Refining a minibinder against a YbgC/FadM family thioesterase

The target, a YbgC/FadM family acyl-CoA thioesterase from Pseudomonadota: MNTEIKVYYEDTDASERVYYANYLKFLERGRTDYLYNLGFTHKNILAKYKFYFVVKNCKIDYIKPAYFEDTLKITTKIINISKVKILFHQQIKKKEELLVDSEILITPVFFNGKIAKIPNEMLEKFST

The starting binder, 86 residues long: GKMTEEEILLLEFDELARELIAYIREGDEVPEPARMVVFLLWREFLDMAGPGREGATFEKVKGMSKEELVDILKEFRDFARRKRAQ

Structure prediction before any mutation:
Amino acid sequence: MNTEIKVYYEDTDASERVYYANYLKFLERGRTDYLYNLGFTHKNILAKYKFYFVVKNCKIDYIKPAYFEDTLKITTKIINISKVKILFHQQIKKKEELLVDSEILITPVFFNGKIAKIPNEMLEKFST
Amino acid sequence: GKMTEEEILLLEFDELARELIAYIREGDEVPEPARMVVFLLWREFLDMAGPGREGATFEKVKGMSKEELVDILKEFRDFARRKRAQ
């Protein structure tokens, strides 16, 4: 799944480089687009299944900076999934140049903080 | 007949709000996952209620008392019930 991002001033620091924490926002948009493409929204997941996803762990390698007005491509794919977690491999590229490489682990939680189980119908959609 | 997607969503969120009120009233503190769901429901309520309402932010919800959180949830439930009755 690919998501396109244009870098605006609000994403950058005084050197016009993307502030490192803002890459997490770009990656999140990629994961959200991944869900949309499979027919899920955060709203519908919460309404039907009563859980929402949280980021449990992230590993991010900042290889090269992105700059103001760069056009970035966020690639998003699942590398591991179970009833209680989804591990994404996400990359940020400018054209063909790799800028950020990451693994993002998310887990479903109820409002009481307990870990939920991803329903079989969701798991099936993620496997196709 | 058959319920619309909006009617189903309102019913499901009304049930969630009811459970959340009970949970908040039982505990001493309201943990972050519960506050997040209050925020998400509040945002949906404002979206459905229409333009002119100032938006919800999670920062506002983080600072709310138990009573304020319960009041938001009750307002949402009242809205959801009225909407479904029409």
């Amino acid at each position: 799944m690919n998501t396109e991002i244009k870098v605006y001033y609000e994403d950058t620091d005084a050197s016009e480089r993307v502030y490192y924490a803002n890459y997490l926002k770009f990656l999140e948009r990629g994961r959200t687009d991944y869900l949309y493409n499979l027919g899920f929204t955060h709203k519908n997941i919460l309404a039907k299944y009563k859980f929402y996803f949280v980021v449990k762990n992230c590993k991010i390698d900042y290889i090269k900076p992105a700059y103001f007005e760069d056009t970035l491509k966020i690639t998003t794919k699942i590398i591991n999934i179970s009833k209680v977690k989804i591990l994404f491999h996400q990359q940020i590229k400018k054209k063909e140049e790799l800028l950020v490489d990451s693994e993002i682990l998310i887990t479903p939680v109820f409002f009481n903080g307990k870990i939920a189980k991803i329903p079989n119908e969701m798991l099936e959609k993620f496997s196709t | 007949g058959k319920m619309t997607e909006e009617e189903i969503l309102l019913l499901e969120f009304d049930e969630l709000a009811r459970e959340l009120i009970a949970y908040i009233r039982e505990g001493d503190e309201v943990p972050e996952p519960a506050r997040m769901v209050v925020f998400l429901l509040w945002r949906e309520f404002l979206d459905m209620a229409g333009p002119g309402r100032e938006g919800a932010t999670f920062e506002k919800v983080k600072g709310m008392s138990k009573e304020e959180l319960v009041d938001i949830l009750k307002e949402f439930r009242d809205f959801a019930r009225r909407k479904r009755a029409q």

The site comprises a target helix carrying K43, L46 and A47, a loop residue K50, a strand residue Y52, and a loop running from F110 to G113. The binder meets it with helix 1 (contacts from L9 to Y23) and helix 2 (P33 to E44). All structures and outcomes here are computational predictions, not experimental measurements. Every replacement is in the binder, and each step is compared with the parent, the best design up to that point.

1. What happens with F13I and Y23L, both in helix 1? The variant ranks much lower. In the parent, F13 lies against target K43, L46 and A47, while Y23 meets target F111 and N112. The variant cannot be placed reliably, so its contacts are unknown. Smaller aliphatic side chains may fail to cover what the two rings cover, though either could be responsible.

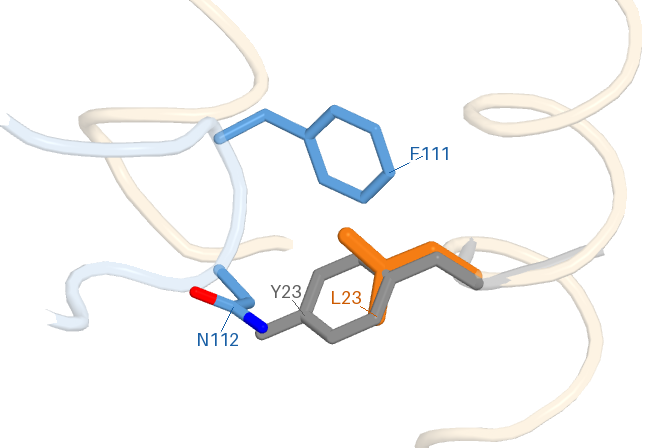
Y23L near target F111 and N112, overlaid on the parent's pose, with the old side chain gray, the new one orange and target residues blue. Throughout, dashed lines are the polar contacts of just the one model drawn; only those that persist from model to model count as bonds in the text.

2. How do E12Y and Y23S fare in the same helix? They are predicted to impair binding severely. The parent's E12 touches target A47 and has a hydrogen bond to target K50 involving the backbone. No dependable complex emerges for the variant. Serine is probably too short to cover target F111 as Y23 does, but the bulky tyrosine at 12 could also contribute.

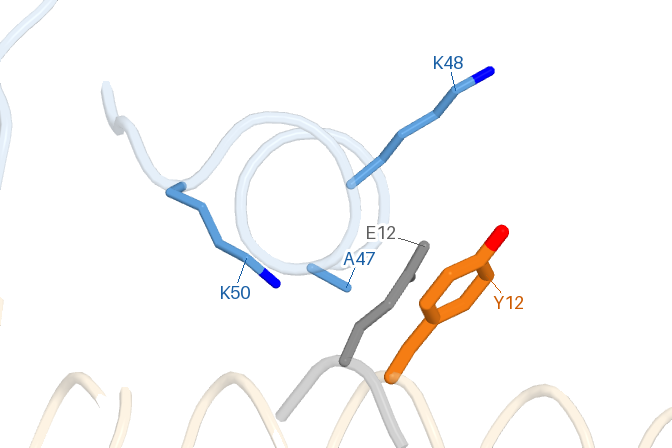
E12Y beside target A47, K48 and K50.

3. What comes of combining L9G and E19R in helix 1 with L40F in helix 2? The calculation strongly disfavors them. The original residues touch target K43, F111 and L46, respectively, and the variant's position is uncertain. Glycine tends to loosen a helix, arginine reverses a charge, and phenylalanine needs more room than leucine. Any of these might explain the loss.

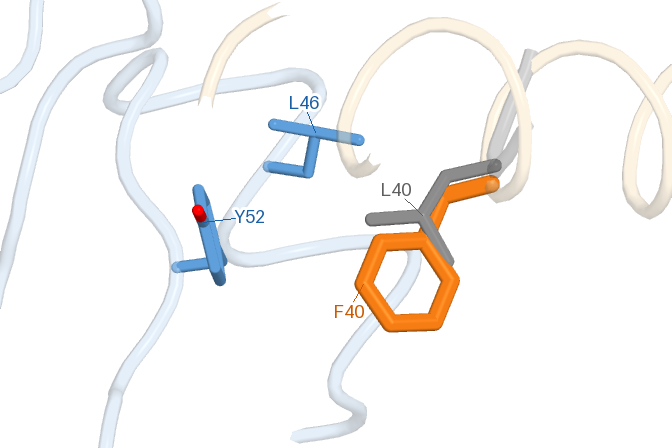
L40F near target L46 and Y52, overlaid on the parent's pose.

4. And if helix 1 takes L9A and L20F? This pair is markedly inferior by the score. L9 rests against target K43 in the parent, and L20 is among the side chains surrounding target F111. The variant has no trustworthy placement. A rigid ring at 20 may crowd F111, although shortening residue 9 could matter too.

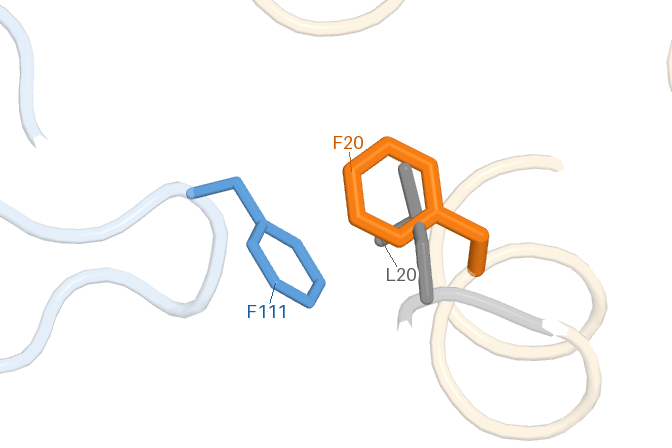
L20F beside target F111.

5. Where do E12Q, F13Y and L20A, all in helix 1, leave the design? It ranks lower. Q12 keeps the contact with target A47 and the hydrogen bond to target K50, and also reaches target K48. Y13 retains A47 but loses target K43 and L46, and A20 still touches target F111. Elsewhere, binder E15 gains a salt bridge to K50 and binder A34 a contact with F111. Thinner hydrophobic coverage at 13 and 20 plausibly outweighs these gains, so the starting design remains the parent.

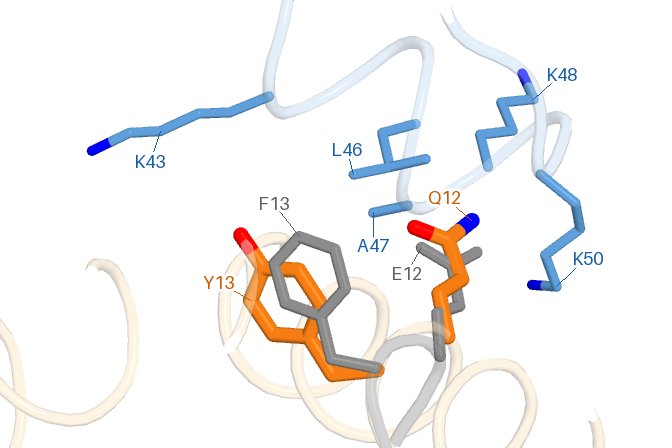
E12Q and F13Y with target K43, L46, A47, K48 and K50.

6. What is the effect of E19M in helix 1 with A34G and E44N in helix 2? Together they are expected to hurt badly. In the parent, E19 touches target F111, A34 shares a backbone-to-backbone hydrogen bond with it, and E44 forms a salt bridge with target K43. The model cannot settle on a complex. Glycine can make the same backbone bond, but its flexibility might unsettle that part of the helix. Its share of the loss is unknown.

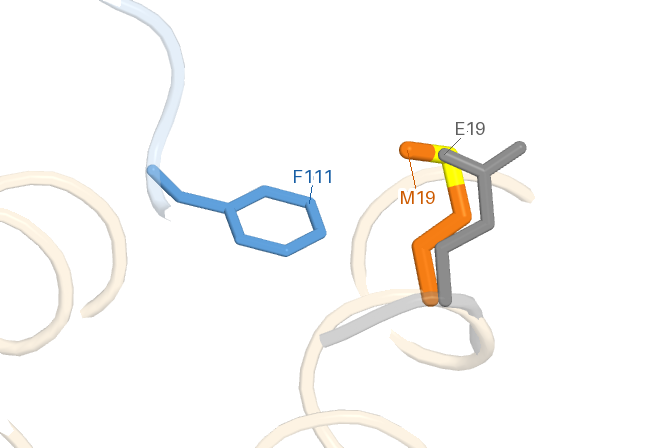
E19M near target F111, overlaid on the parent's pose.

7. How does L20F do alongside P33M and M36K in helix 2? The design falls far below the parent. L20 and P33 originally touch target F111, P33 also meets target G113, and M36 lies against target Y52. The new arrangement is unresolved. Lysine brings a charge to a nonpolar contact and methionine gives up proline's rigidity, so L20F, though again part of a loss, cannot be singled out.

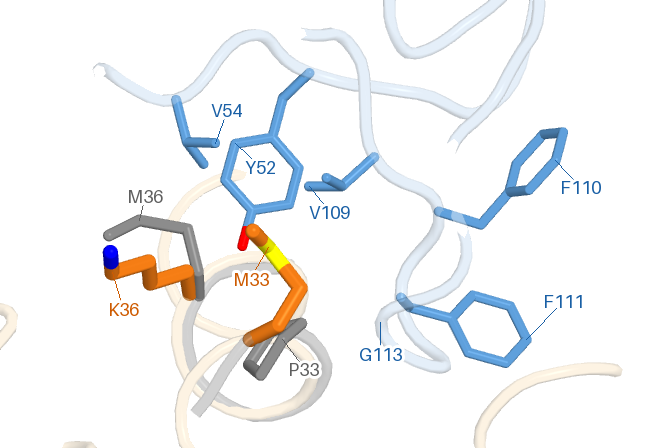
P33M and M36K with target Y52, V54, V109, F110, F111 and G113, overlaid on the parent's pose.

8. What about E32P in helix 2 and D71E in helix 4? The score is essentially unchanged. Neither position touches the target consistently, before or after. Proline is often tolerated near the beginning of a helix, and glutamate keeps aspartate's charge, which may explain the indifference. Neither replacement is carried forward.

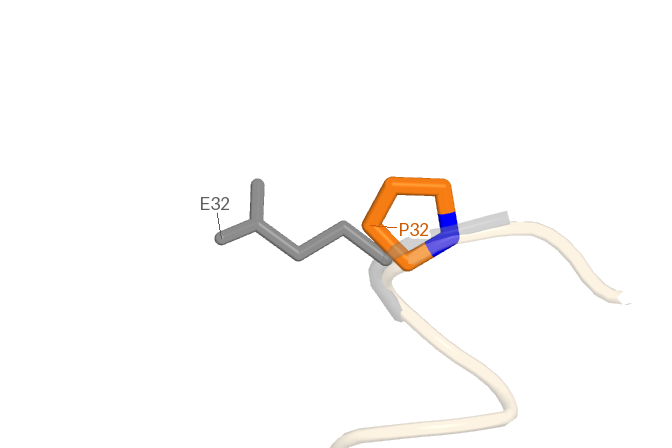
E32P, with no target residue close enough to draw.

9. What follows from E12N and A17V in helix 1 plus E75R in helix 4? They are predicted to improve binding, and this variant becomes the parent. N12 still touches target A47 but loses the hydrogen bond to target K50. Binder E15 now lies against K50 and forms a salt bridge with it, while binder A34 adds contact with target F111. V17 and R75, like their predecessors, make no lasting target contact. Removing the charge at 12 may leave K50 free to pair with E15. However, that bridge also appears in step 5, so it does not guarantee a gain.

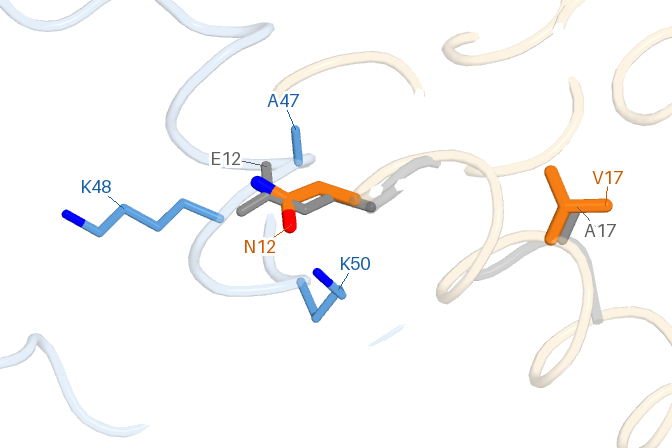
E12N and A17V, with target A47, K48 and K50.

10. How does this parent respond to E15R in helix 1 with P33I and E44Y in helix 2? The variant is strongly disfavored. The replaced residues supply the salt bridges to target K50 and K43 and, through P33, contacts with target F111 and G113. No reliable binding arrangement is found. Both acidic partners are gone, and arginine at 15 would be expected to repel K50, though the three effects cannot be separated.

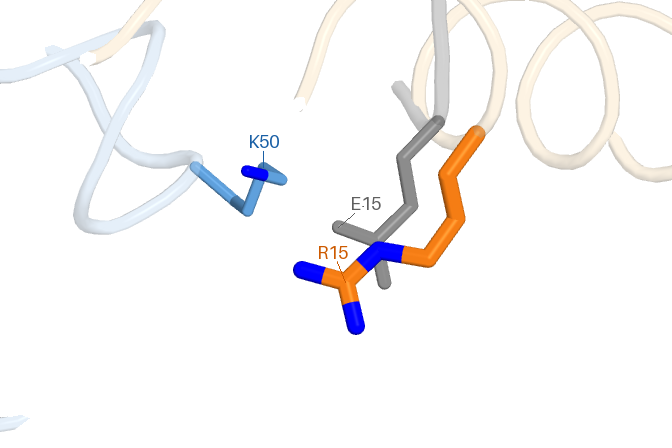
E15R near target K50, overlaid on the parent's pose.

11. What do D14E in helix 1 and P51L in a binder loop bring? The pair is superior by the score, and both pass into the new parent. Neither position has a persistent contact with the target in either design, so contacts do not explain the gain. Glutamate suits a helix better than aspartate, and leucine frees the backbone from proline's constraint, so an effect on the binder's own fold is conceivable.

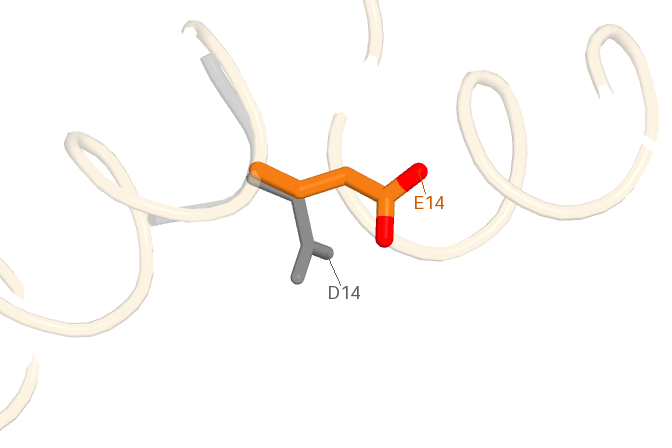
D14E, with no target residue near enough to be shown.

12. What results from E19R in helix 1 and A34Q in helix 2? The design ranks much lower. Both parent residues touch target F111, and A34 also makes the backbone hydrogen bond to it. The variant sits differently on the target: R19 forms a salt bridge with target E28 and touches target H42, while Q34 has no stable contact. Glutamine may be too large for the close approach to F111, or arginine may favor the other placement. The new salt bridge evidently does not compensate.

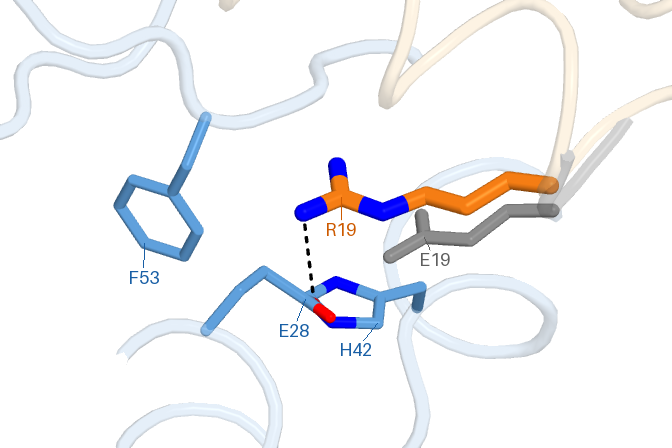
E19R with target E28, H42 and F53, the parent overlaid on the variant's pose.

13. Where does Y23V in helix 1, paired with L40M in helix 2, place the design? Far behind the parent, by the score. Y23 covers target F111 and N112, and L40 by now touches both target L46 and Y52. The variant's contacts cannot be established. Valine is short and a poor helix former, while methionine is more flexible than leucine, so either hydrophobic patch could be weakened.

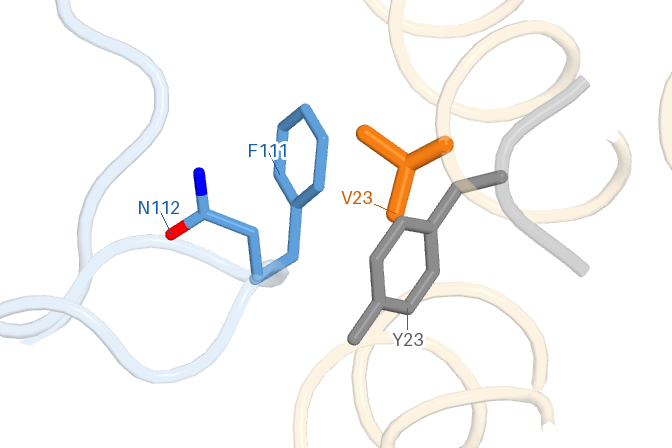
Y23V beside target F111 and N112.

14. What if E19V and Y23M in helix 1 are joined by A34G in helix 2? Predicted binding is greatly impaired. All three parent residues touch target F111, and the variant yields no credible complex. Leucine, serine, valine and methionine at 23 have now each accompanied a large loss. That suggests the tyrosine ring matters, although it is never replaced alone.

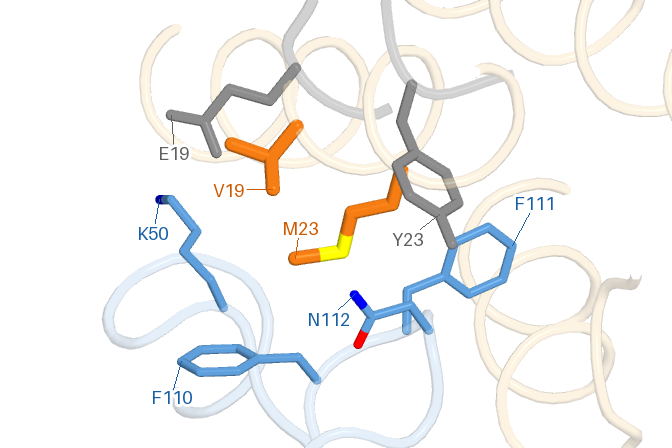
Y23M and E19V with target K50, F110, F111 and N112.

15. How do N12S, E15Q and L16R work out in helix 1? They are expected to hurt a great deal. In the parent, N12 touches target A47, E15 pairs with target K50, and L16 sits among target L46, K50 and F111. Where the variant would bind is unclear. A likely difficulty is that arginine puts a positive charge in a largely hydrophobic spot beside K50, just as glutamine removes that lysine's acidic partner.

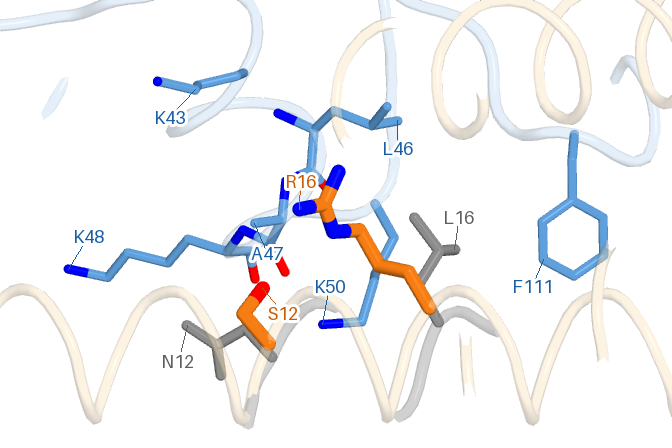
N12S and L16R with target K43, L46, A47, K48, K50 and F111, overlaid on the parent's pose.

16. What does the calculation make of P33I and M36R in helix 2? It disfavors them heavily. Yet I33 still touches target F111 and G113, and R36 still meets target Y52. The only contact lost is between binder V37 and target L46, which hardly explains so large a drop. Proline may help shape the start of the helix, or a charge beside Y52 may be costly. Both ideas fit the earlier steps at these positions.

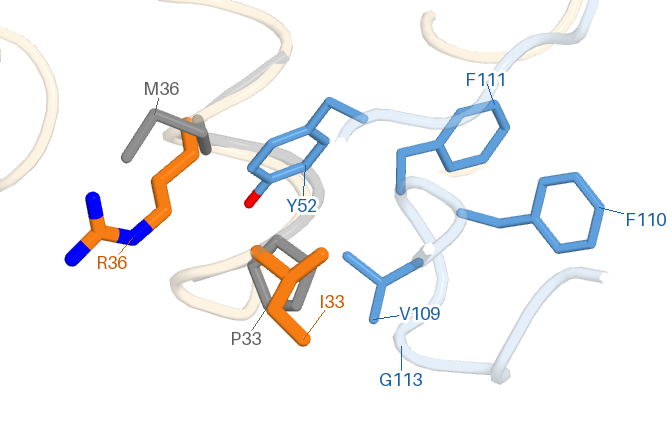
P33I and M36R with target Y52, V109, F110, F111 and G113.

17. What is the outcome of E44I in helix 2 with L69M in helix 4? The variant ranks higher and takes over as parent. I44 keeps the contact with target K43 but gives up the salt bridge, and binder V37 loses touch with target L46. Position 69 makes no regular target contact with either side chain. Isoleucine may fit well against the nonpolar stem of the lysine, and exposed salt bridges often contribute little. Still, M69 could share the credit.

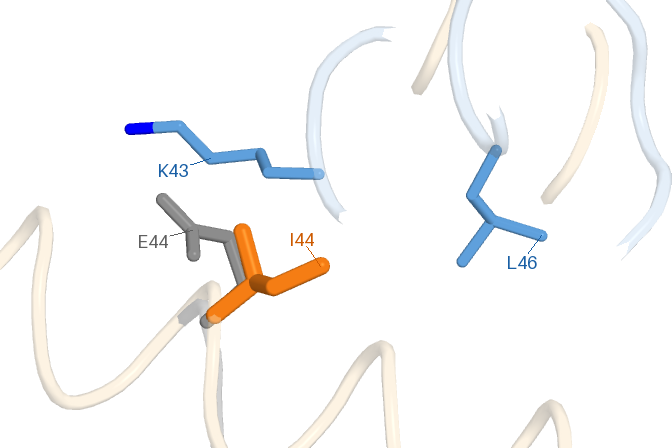
E44I beside target K43 and L46.

18. How do N12D in helix 1 and L40V in helix 2 compare with that parent? They are inferior by the score. D12 touches target A47 just as N12 does. V40 keeps target L46 but no longer reaches target Y52, while binder V37 regains L46. The shorter valine probably leaves a gap beside Y52, and the restored negative charge at 12 may also carry a cost. Neither replacement is kept.

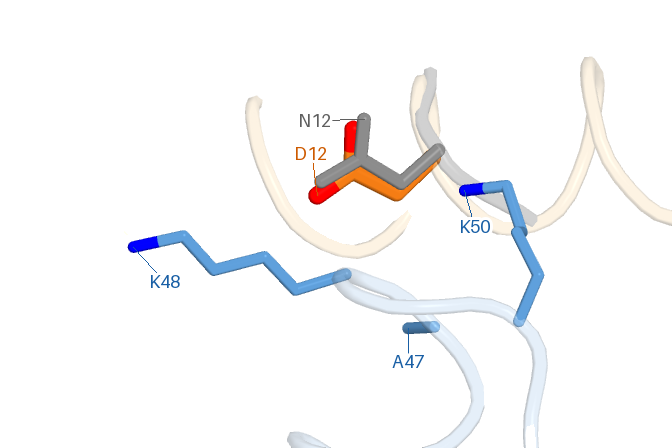
N12D with target A47, K48 and K50.

The best design is the one from step 17, carrying E12N, D14E, A17V, E44I, P51L, L69M and E75R. It ranks far above the start, and its interface is predicted with confidence.

Its sequence: GKMTEEEILLLNFEELVRELIAYIREGDEVPEPARMVVFLLWRIFLDMAGLGREGATFEKVKGMSKEEMVDILKRFRDFARRKRAQ

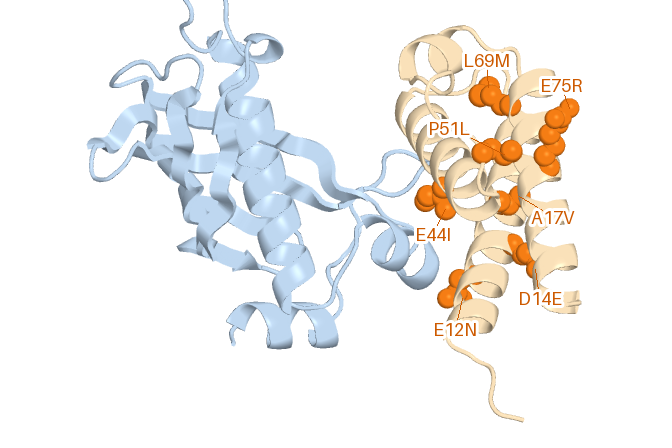
The whole final complex, with the target pale blue, the binder pale orange and side chains that differ from the start as orange spheres.

What does this target want from a binder? The predictions chiefly favor a close enclosure of target F111 by binder L16, E19, L20, Y23, P33, A34 and V37. That means leucines at 16 and 20, an aromatic ring at 23, proline at 33, and a small alanine at 34, whose backbone bonds to F111. Glutamate stays at 19, since every variant that changes it ranks much lower. Beside this cluster, the calculation favors nonpolar M36, V37 and L40 against target Y52, with L16 and L40 also covering target L46.

Along the target helix, the favored design has neutral N12 against A47, F13 against K43 and A47, and hydrophobic I44 against K43. Acidic binder E15 pairs with target K50, whereas a salt bridge to target K43 appears dispensable.

The predictions argue against positive charges at binder positions 15, 16, 19 and 36, glycine at 34, loss of the ring at 23, and resizing the leucines at 20 and 40. Changes away from the interface are worth exploring, as some occur in every favored step. Because each step combines replacements, all these preferences for individual positions remain inferences.